Mutating an antibody Fv against a glyoxalase-like protein

The target was a glyoxalase-like domain-containing protein from Actinomycetes. The binding site spanned helix, strand and loop residues, mixing hydrophobic side chains with polar and charged ones. All structures and binding outcomes described here were computed, not measured.

Target sequence: MSDSLSSLFVKVTVMHSTSNWSETHRDLVDVLGPAIFSDGRAWAAFGGVSLSDESGPAWSLLAKTTDLDAVARVAGSLGWEVGTQQPGGHETRLRLVSPAGLTVIAYAPA

Starting Fv: VH: EVTLKESGPALVKPTQTLTLTCTFSGFSLSTEYVYIGWIRQPPGKALEWLANIYWNDTKRYNPSLKNRLTISKDTSKNQVVLTMTNMDPVDTATYYCARGDESAMAVWGQGTMVTVSS VL: DIQMTQSPSSLSASVGDRVTITCLASEDLFGALAWYQQKPGKAPKLLIYATSTLQSGVPSRFSGSGSGTDYTLTISSLQPEDFATYYCQQLYDLPITFGGGTKVEIK

A model of the two together, with the target as the first chain:
Amino acid sequence: MSDSLSSLFVKVTVMHSTSNWSETHRDLVDVLGPAIFSDGRAWAAFGGVSLSDESGPAWSLLAKTTDLDAVARVAGSLGWEVGTQQPGGHETRLRLVSPAGLTVIAYAPA
Amino acid sequence: EVTLKESGPALVKPTQTLTLTCTFSGFSLSTEYVYIGWIRQPPGKALEWLANIYWNDTKRYNPSLKNRLTISKDTSKNQVVLTMTNMDPVDTATYYCARGDESAMAVWGQGTMVTVSS
Amino acid sequence: DIQMTQSPSSLSASVGDRVTITCLASEDLFGALAWYQQKPGKAPKLLIYATSTLQSGVPSRFSGSGSGTDYTLTISSLQPEDFATYYCQQLYDLPITFGGGTKVEIK
């Protein structure tokens, strides 16, 4: 079993969440260039950075894995807060919070 | 009415540079939040994205072809130009330009067939 | 690169049949997926964007659904003019990529 979270993650991207979505979308276009995809109101993808109108921490990492149980075990051994696996349609999500307060949303296909 | 039309040579020899022009009408590539993209399709095969140029002159390229592609626009002529260097027979395809936004590529030109052979 | 796998690669169906075409992505697209129809010798035509939003002028027999990595195009009652090849396209990350296509033949 790996001793590191990074060995369990296939891809990690950044998500920004804000109630000021429209204004922030404009700002991110100025900084990163036009979105690759957007629904115009609640979600935009900039290639490695995404913008959401969801509530929660303003910044989090989205981390894809094939083994959420291993992620939970390794994160726990590192002293992270490990949430409950949340099943969805095509993916299961697991919220992790580091001792320093970094939020990681790990996810795996169902 | 929005229209796009591709133009360029039908036949190119290996190692030559291909220059394709997309001439458009019915919108402004400087005042509307849109882009012109180039997509190719080899005979009987799937579509492959090549490059986009946006209203604010942001340019994005398929990284597998990045060293061979240059995209530019001439707003005074309502044209976008794609240049592709070092052509090879595997580059034989129909080349399309399309107008898109953050949602999809909704308007396509008719395409122009480019054959690369000796 | 995000790989898009379409199935089936081809199918034959009768007028009036319900047809389902599937597109699987190698990564979560978060709904950034479009469907195109292409008839022989013609440019692709946008049918559906953002997974399920029908493009203006497209018949209501076309619908899209899905989330995550799994997406579906459905034709509820196949018509003779629906003979074509269908492509999915992801717009979540660069390079923009398309599925390999599904050729639909009318019996």

Antibody residues are marked HC (heavy chain) or LC (light chain) and numbered sequentially along each chain; unmarked residues belong to the target. At the start, the heavy chain gathered around P34 and reached H25 and S38, while the light chain covered I36, F37 and W43 and formed salt bridges with K11. Each trial mutated the best design so far, called the incumbent.

1. Per the model, HC E32P with LC L33F probably enhanced recognition of the target. Neither position, in CDR-H1 and CDR-L1 respectively, made steady target contact before or after. Elsewhere, HC Y33 settled against H25 and LC D28 formed a salt bridge with K64, while HC E102 left A35 and LC S26 lost its hydrogen bond to K64. The rigid proline or the bulkier phenylalanine may have reshaped a loop. Both were carried forward.

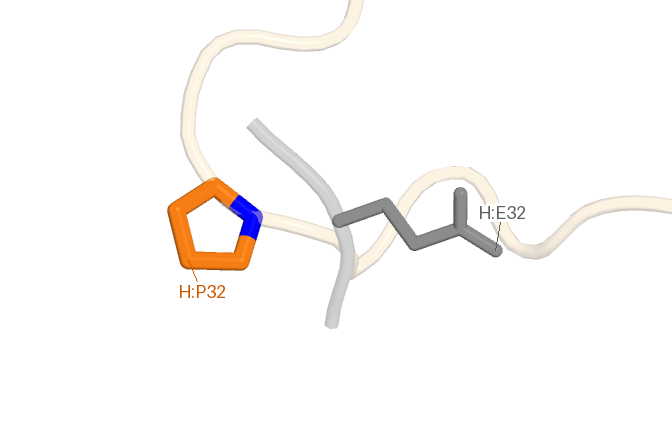
HC E32P is shown with the old side chain gray and the new one orange; target residues, blue in other close-ups, were too distant to draw. Each close-up shows one of several predicted models, with close polar atoms joined by dashes; the text counts only contacts that most of the models share.

2. With HC R60Y, LC A32G and LC L94Y, predicted binding weakened. In CDR-H2, arginine had packed against P34 and hydrogen-bonded to its backbone, whereas tyrosine only grazed that stretch. Glycine removed the CDR-L1 methyl group that had rested on F37, and LC L91 also lost that ring. The CDR-L3 tyrosine still met I36. Any of the three could have contributed, and the incumbent stayed.

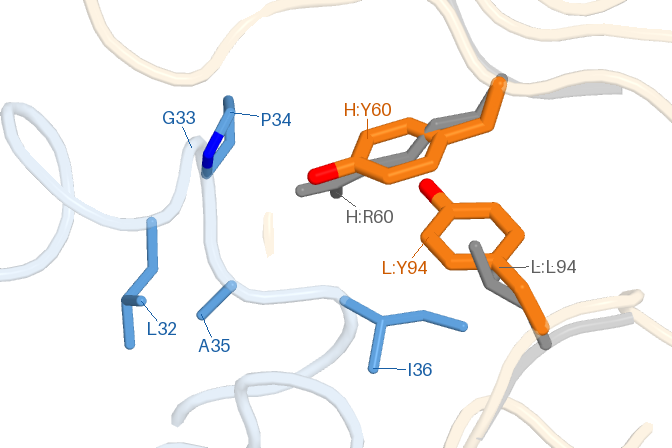
HC R60Y and LC L94Y are shown beside target residues L32 to I36.

3. Against the target, the HC Y33Q and LC F30V variant was predicted to perform far worse than the incumbent. Glutamine scarcely reached H25 and V29, where the CDR-H1 tyrosine had packed. In CDR-L1, valine kept W43 but lost Y107. Removing both aromatic rings probably left these surfaces poorly covered.

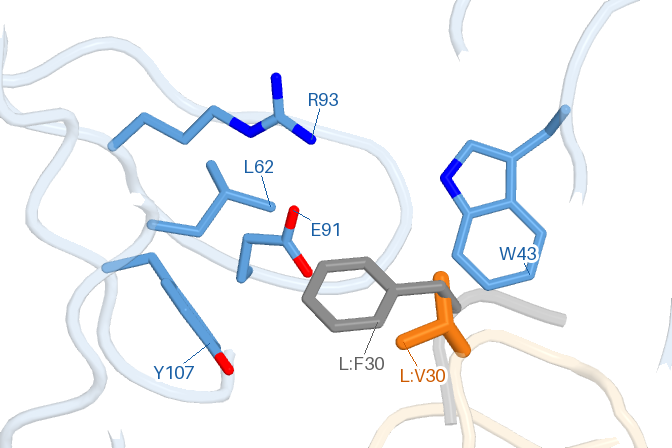
LC F30V is shown near target W43, L62 and Y107.

4. HC S103A with LC G31L seemed binding-neutral in the prediction. The CDR-H3 position only brushed F37 and S38, with or without its hydroxyl. In CDR-L1, leucine skirted F37 much as glycine had, so its extra hydrophobic bulk apparently went unused. Neither mutation was kept.

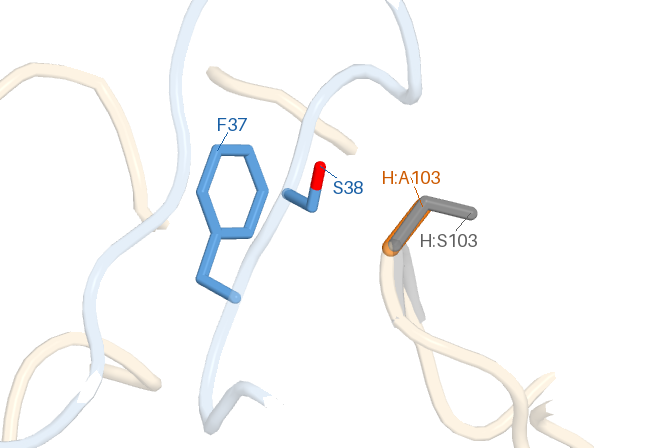
HC S103A is shown beside target F37 and S38.

5. Given HC T58W and HC E102H, the variant was expected to fall short of the incumbent in binding. Tryptophan extended the CDR-H2 contact from P34 to L32 and G33, but HC R60 stopped packing against P34. In CDR-H3, histidine kept the backbone hydrogen bond with S38 and reached G40, yet lost glutamate's hydrogen bond to H25. The added packing apparently did not cover these losses.

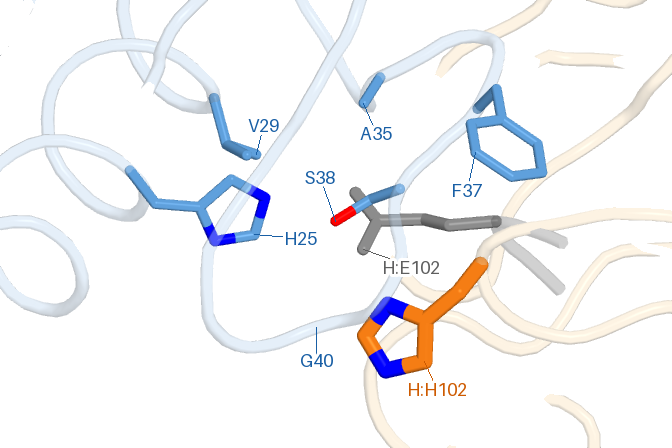
HC E102H is shown with target H25, S38 and G40.

6. Per the model, LC F30M with LC L94Y probably impaired recognition. Flexible methionine held W43 but not Y107, and tyrosine took leucine's place against I36. Despite some new contacts elsewhere, HC R60 let go of P34 and the salt bridge from LC D28 to K64 broke, so part of the cost may have been indirect.

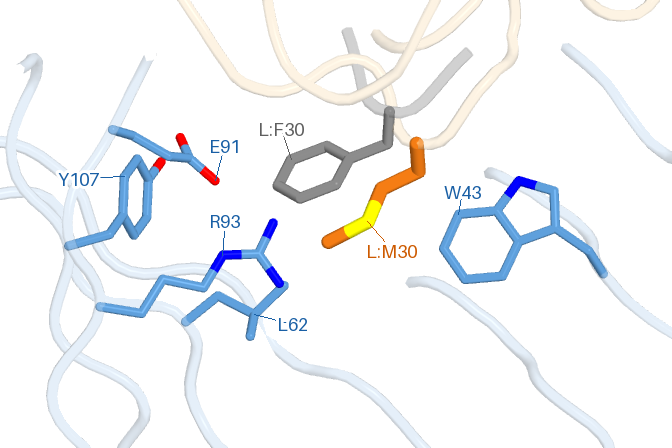
LC F30M is shown near target W43, L62 and Y107.

7. With HC T58I, HC R60M and LC L91V, computed binding weakened sharply. Isoleucine still lay against P34, and the CDR-L3 valine against F37. Methionine, which cannot donate a side-chain hydrogen bond, lost both arginine's bond and its packing at P34. That was the most visible loss, although it was not tested alone.

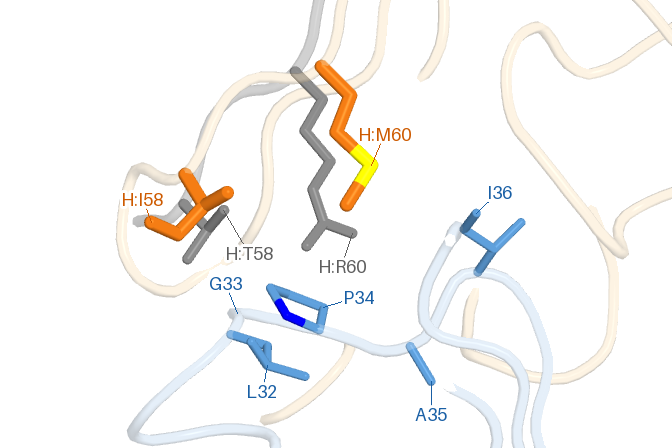
HC R60M and HC T58I are shown along target residues L32 to I36.

8. The variant carrying HC R60Y, LC F30M and LC A32G performed worse against the target than the incumbent in the model. This time tyrosine kept the hydrogen bond to P34, though not the packing. Methionine retained W43 and Y107, and its backbone bonded to W43. As in trial 2, LC G32 and LC L91 both failed to pack against F37, suggesting that the small alanine supported this patch.

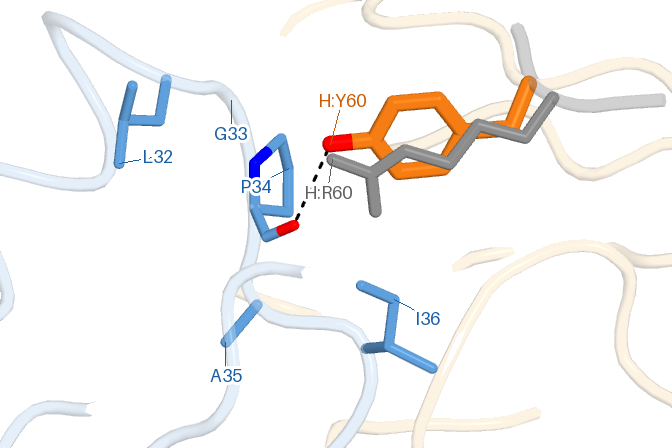
HC R60Y is shown beside target P34 and its neighbours.

9. LC E27Y with LC L94Y seemed to hurt predicted binding. The CDR-L1 tyrosine gave up a salt bridge with K11 for packing against K11, T13, K64 and Y107, plus hydrogen bonds to T13 and the L62 backbone. LC Y94 stayed on I36. As in trial 6, which shared LC L94Y, HC R60 released P34 and LC D28 lost its bridge to K64, here pairing with R93 instead. Rich contacts at one position did not ensure a better interface.

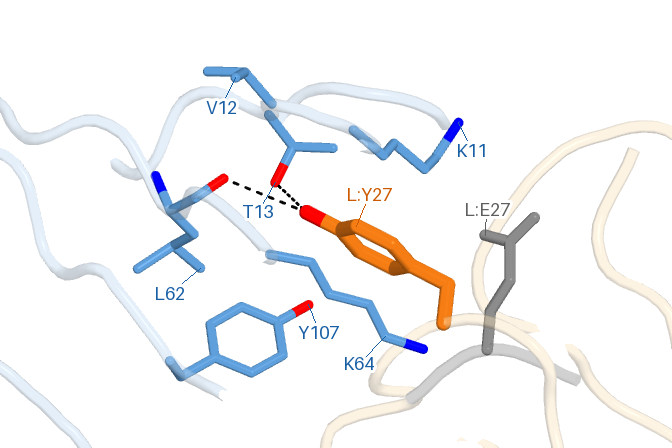
LC E27Y is shown among target K11, T13, L62, K64 and Y107.

10. Given HC W55M and LC F30R, the variant was expected to bind less well than the incumbent. The broad CDR-H2 tryptophan had covered V29 and P34, whereas methionine found no lasting contact. Arginine still lay against W43 but brought its positive charge close to R93, a likely repulsion. The salt bridge from LC D28 to K64 also disappeared.

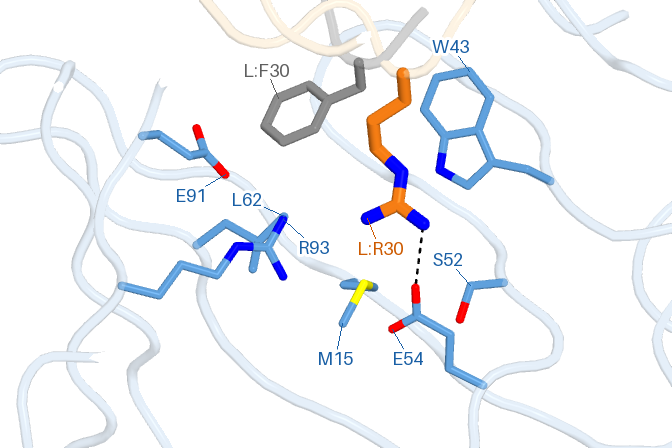
LC F30R is shown near target W43, L62, E91 and R93.

11. Per the model, HC W55L with HC R60L probably impaired recognition severely. Neither leucine made steady contact, so CDR-H2 lost packing at V29 and P34 along with the hydrogen bond to the P34 backbone. HC E102 regained A35, to little apparent benefit. Leucine was hydrophobic but probably lacked the reach these positions needed.

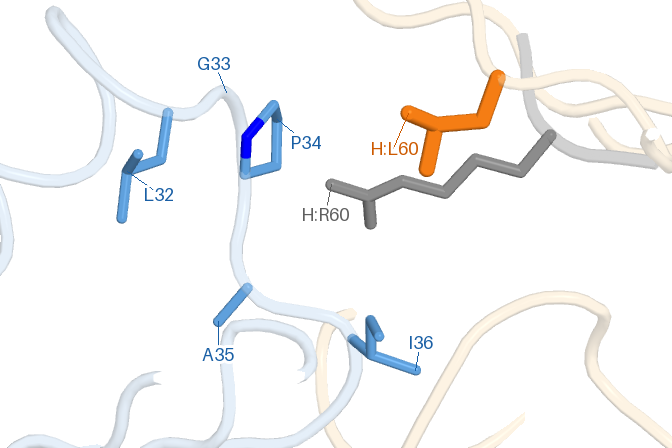
HC R60L is shown with target residues L32 to I36.

12. With HC R60K, LC D28K and LC L91N, predicted binding weakened greatly. The antibody could not be placed reliably on the target, leaving the new contacts unknown. In the incumbent, these positions had engaged P34, K64 and F37, respectively. A lysine facing K64 could have turned attraction into repulsion, and polar asparagine may have suited F37 poorly.

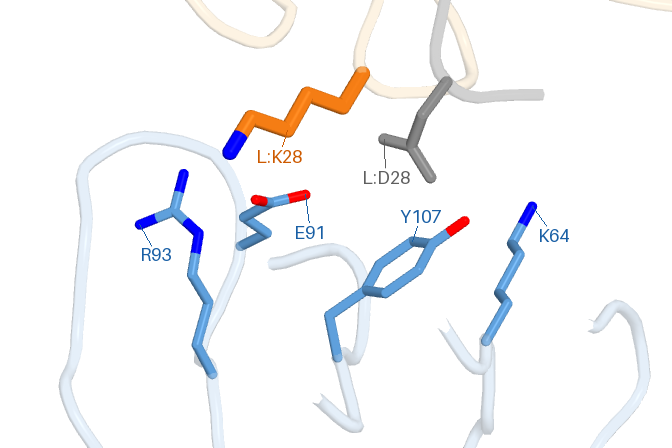
LC D28K is shown with target K64, E91, R93 and Y107.

13. Against the target, the HC Y54H, LC G31L and LC T51I variant was predicted to outperform the incumbent. Leucine packed against F37, D39 and W43, where glycine had only brushed F37. Histidine preserved the CDR-H2 contact with P34, and the CDR-L2 position remained without steady contact. LC Y92 gained W43, while LC F30 traded Y107 for L62. Filling space beside the aromatic rings plausibly helped, but LC G31L had brought no gain in trial 4, so its companions probably mattered. All three mutations entered the new incumbent.

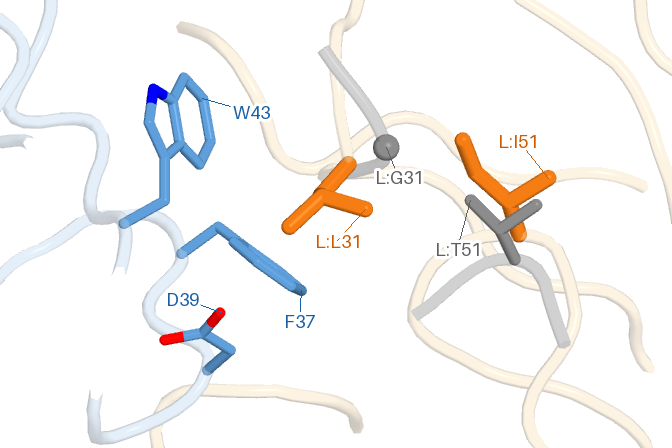
LC G31L and LC T51I are shown with target F37, D39 and W43.

14. HC E102Y with LC Y92V seemed to hurt modelled binding badly. Like histidine in trial 5, the CDR-H3 tyrosine kept the backbone bond with S38 and added packing, here at D39 and G40, but lost the bond to H25. In CDR-L3, the short valine hardly reached W43 and A45, which the aromatic ring had covered. Both losses probably counted.

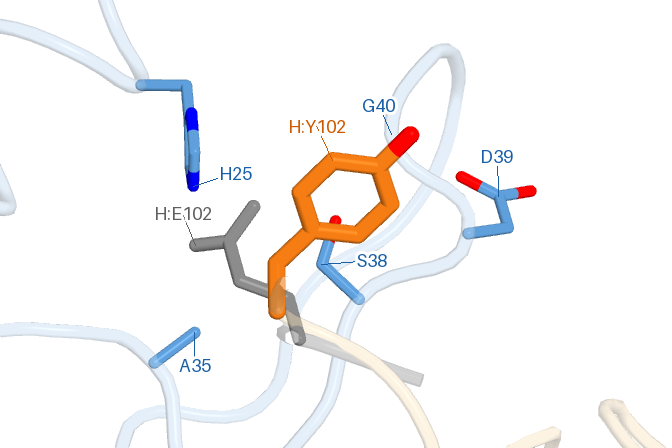
HC E102Y is shown with target H25, S38, D39 and G40.

15. Given HC R60Y and LC L94V, binding was expected to fall far short of the incumbent's. Tyrosine kept both the hydrogen bond and the packing at P34, and also reached I36. Valine, shorter than leucine, largely withdrew from I36, while LC E27 lost packing at K11 and LC F30 at L62. The visible losses thus lay in the light chain, although either mutation could have caused them.

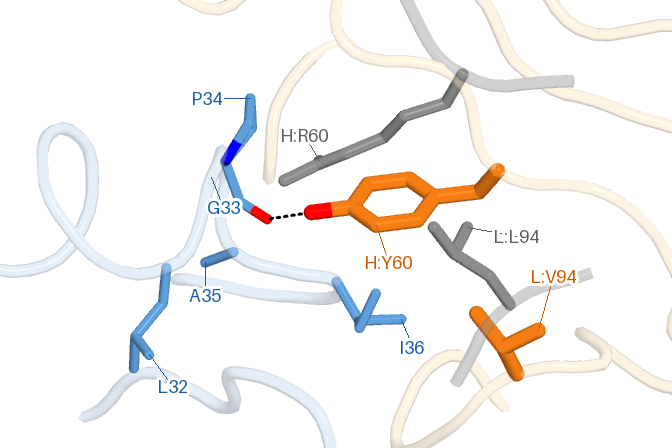
HC R60Y and LC L94V are shown beside target residues L32 to I36.

16. Per the model, HC Y33H with LC D93Y probably impaired recognition. Histidine lay against H25 as tyrosine had. The CDR-L3 aspartate by now only skimmed I36 and G47, and its replacement packed against G47. These contacts did not explain the decline.

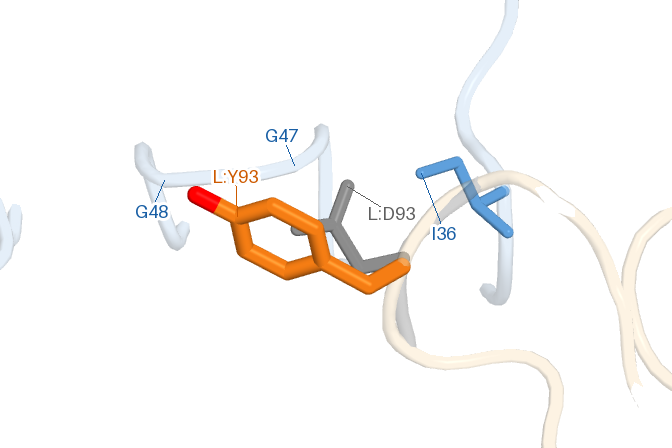
LC D93Y is shown near target I36, G47 and G48.

17. With HC E102D, LC L31Y and LC L94F, computed binding weakened markedly. Aspartate preserved glutamate's bonds to H25 and S38, and phenylalanine stayed on I36. Tyrosine kept W43 but lost F37 and D39, and HC R60 no longer packed against P34. The flat rings may have fitted less well than the branched leucines, though the shorter acid could also have contributed.

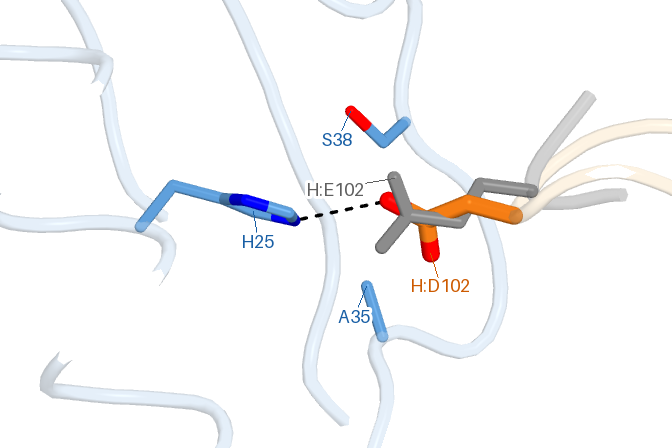
HC E102D is shown with target H25, A35 and S38.

18. Against the target, the HC T58R, LC L91F and LC D93N variant was predicted to perform far worse than the incumbent. No dependable bound arrangement emerged, so new contacts could not be read. Threonine had rested on P34 and leucine on F37, and larger side chains may have crowded those spots. The aspartate had made only marginal contact.

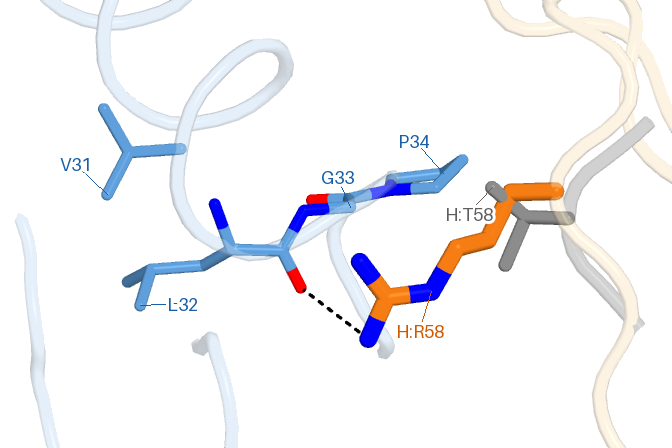
HC T58R is shown with target residues V31 to P34.

The best design was that of trial 13, carrying HC E32P, HC Y54H, LC G31L, LC L33F and LC T51I. It was predicted to bind far better than the starting Fv, with a confidently modelled interface.

Final Fv: VH: EVTLKESGPALVKPTQTLTLTCTFSGFSLSTPYVYIGWIRQPPGKALEWLANIHWNDTKRYNPSLKNRLTISKDTSKNQVVLTMTNMDPVDTATYYCARGDESAMAVWGQGTMVTVSS VL: DIQMTQSPSSLSASVGDRVTITCLASEDLFLAFAWYQQKPGKAPKLLIYAISTLQSGVPSRFSGSGSGTDYTLTISSLQPEDFATYYCQQLYDLPITFGGGTKVEIK

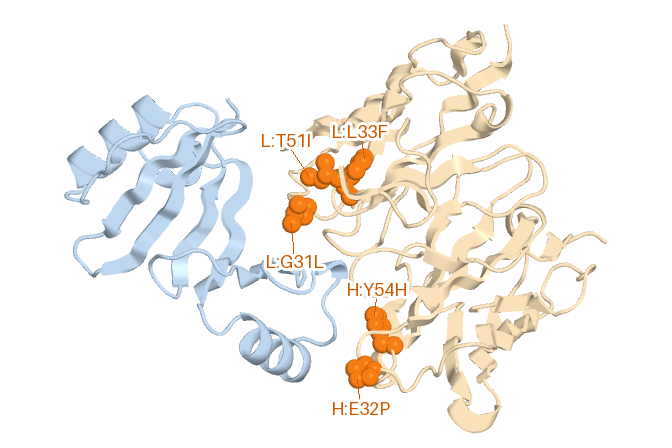
The final complex is shown with the target pale blue, the antibody pale orange and the side chains that differ from the start as orange spheres.

The predictions favored a heavy chain that enclosed P34, using rings at HC H54 and HC W55, a compact HC T58, and the long hydrogen-bond donor HC R60. At H25, they favored aromatic packing from HC Y33 and a hydrogen bond from the acidic HC E102, whose backbone also paired with S38.

In the light chain, they favored closely sized aliphatic side chains: LC L31, LC A32 and LC L91 around F37, and LC L94 on I36. Aromatic LC F30 and LC Y92 covered W43, while acidic LC E27 and LC D28 paired with K11 and K64. Mutations without direct contact accompanied both gains, so loop shape may also have mattered.

Because every trial combined mutations, these preferences remained inferences. The predictions disfavored variants that removed the aromatic rings covering V29 or W43, replaced HC R60 or HC E102, made LC L94 larger or smaller, or placed positive charge near K64 or R93. Added packing was generally a poor trade for an existing hydrogen bond or salt bridge.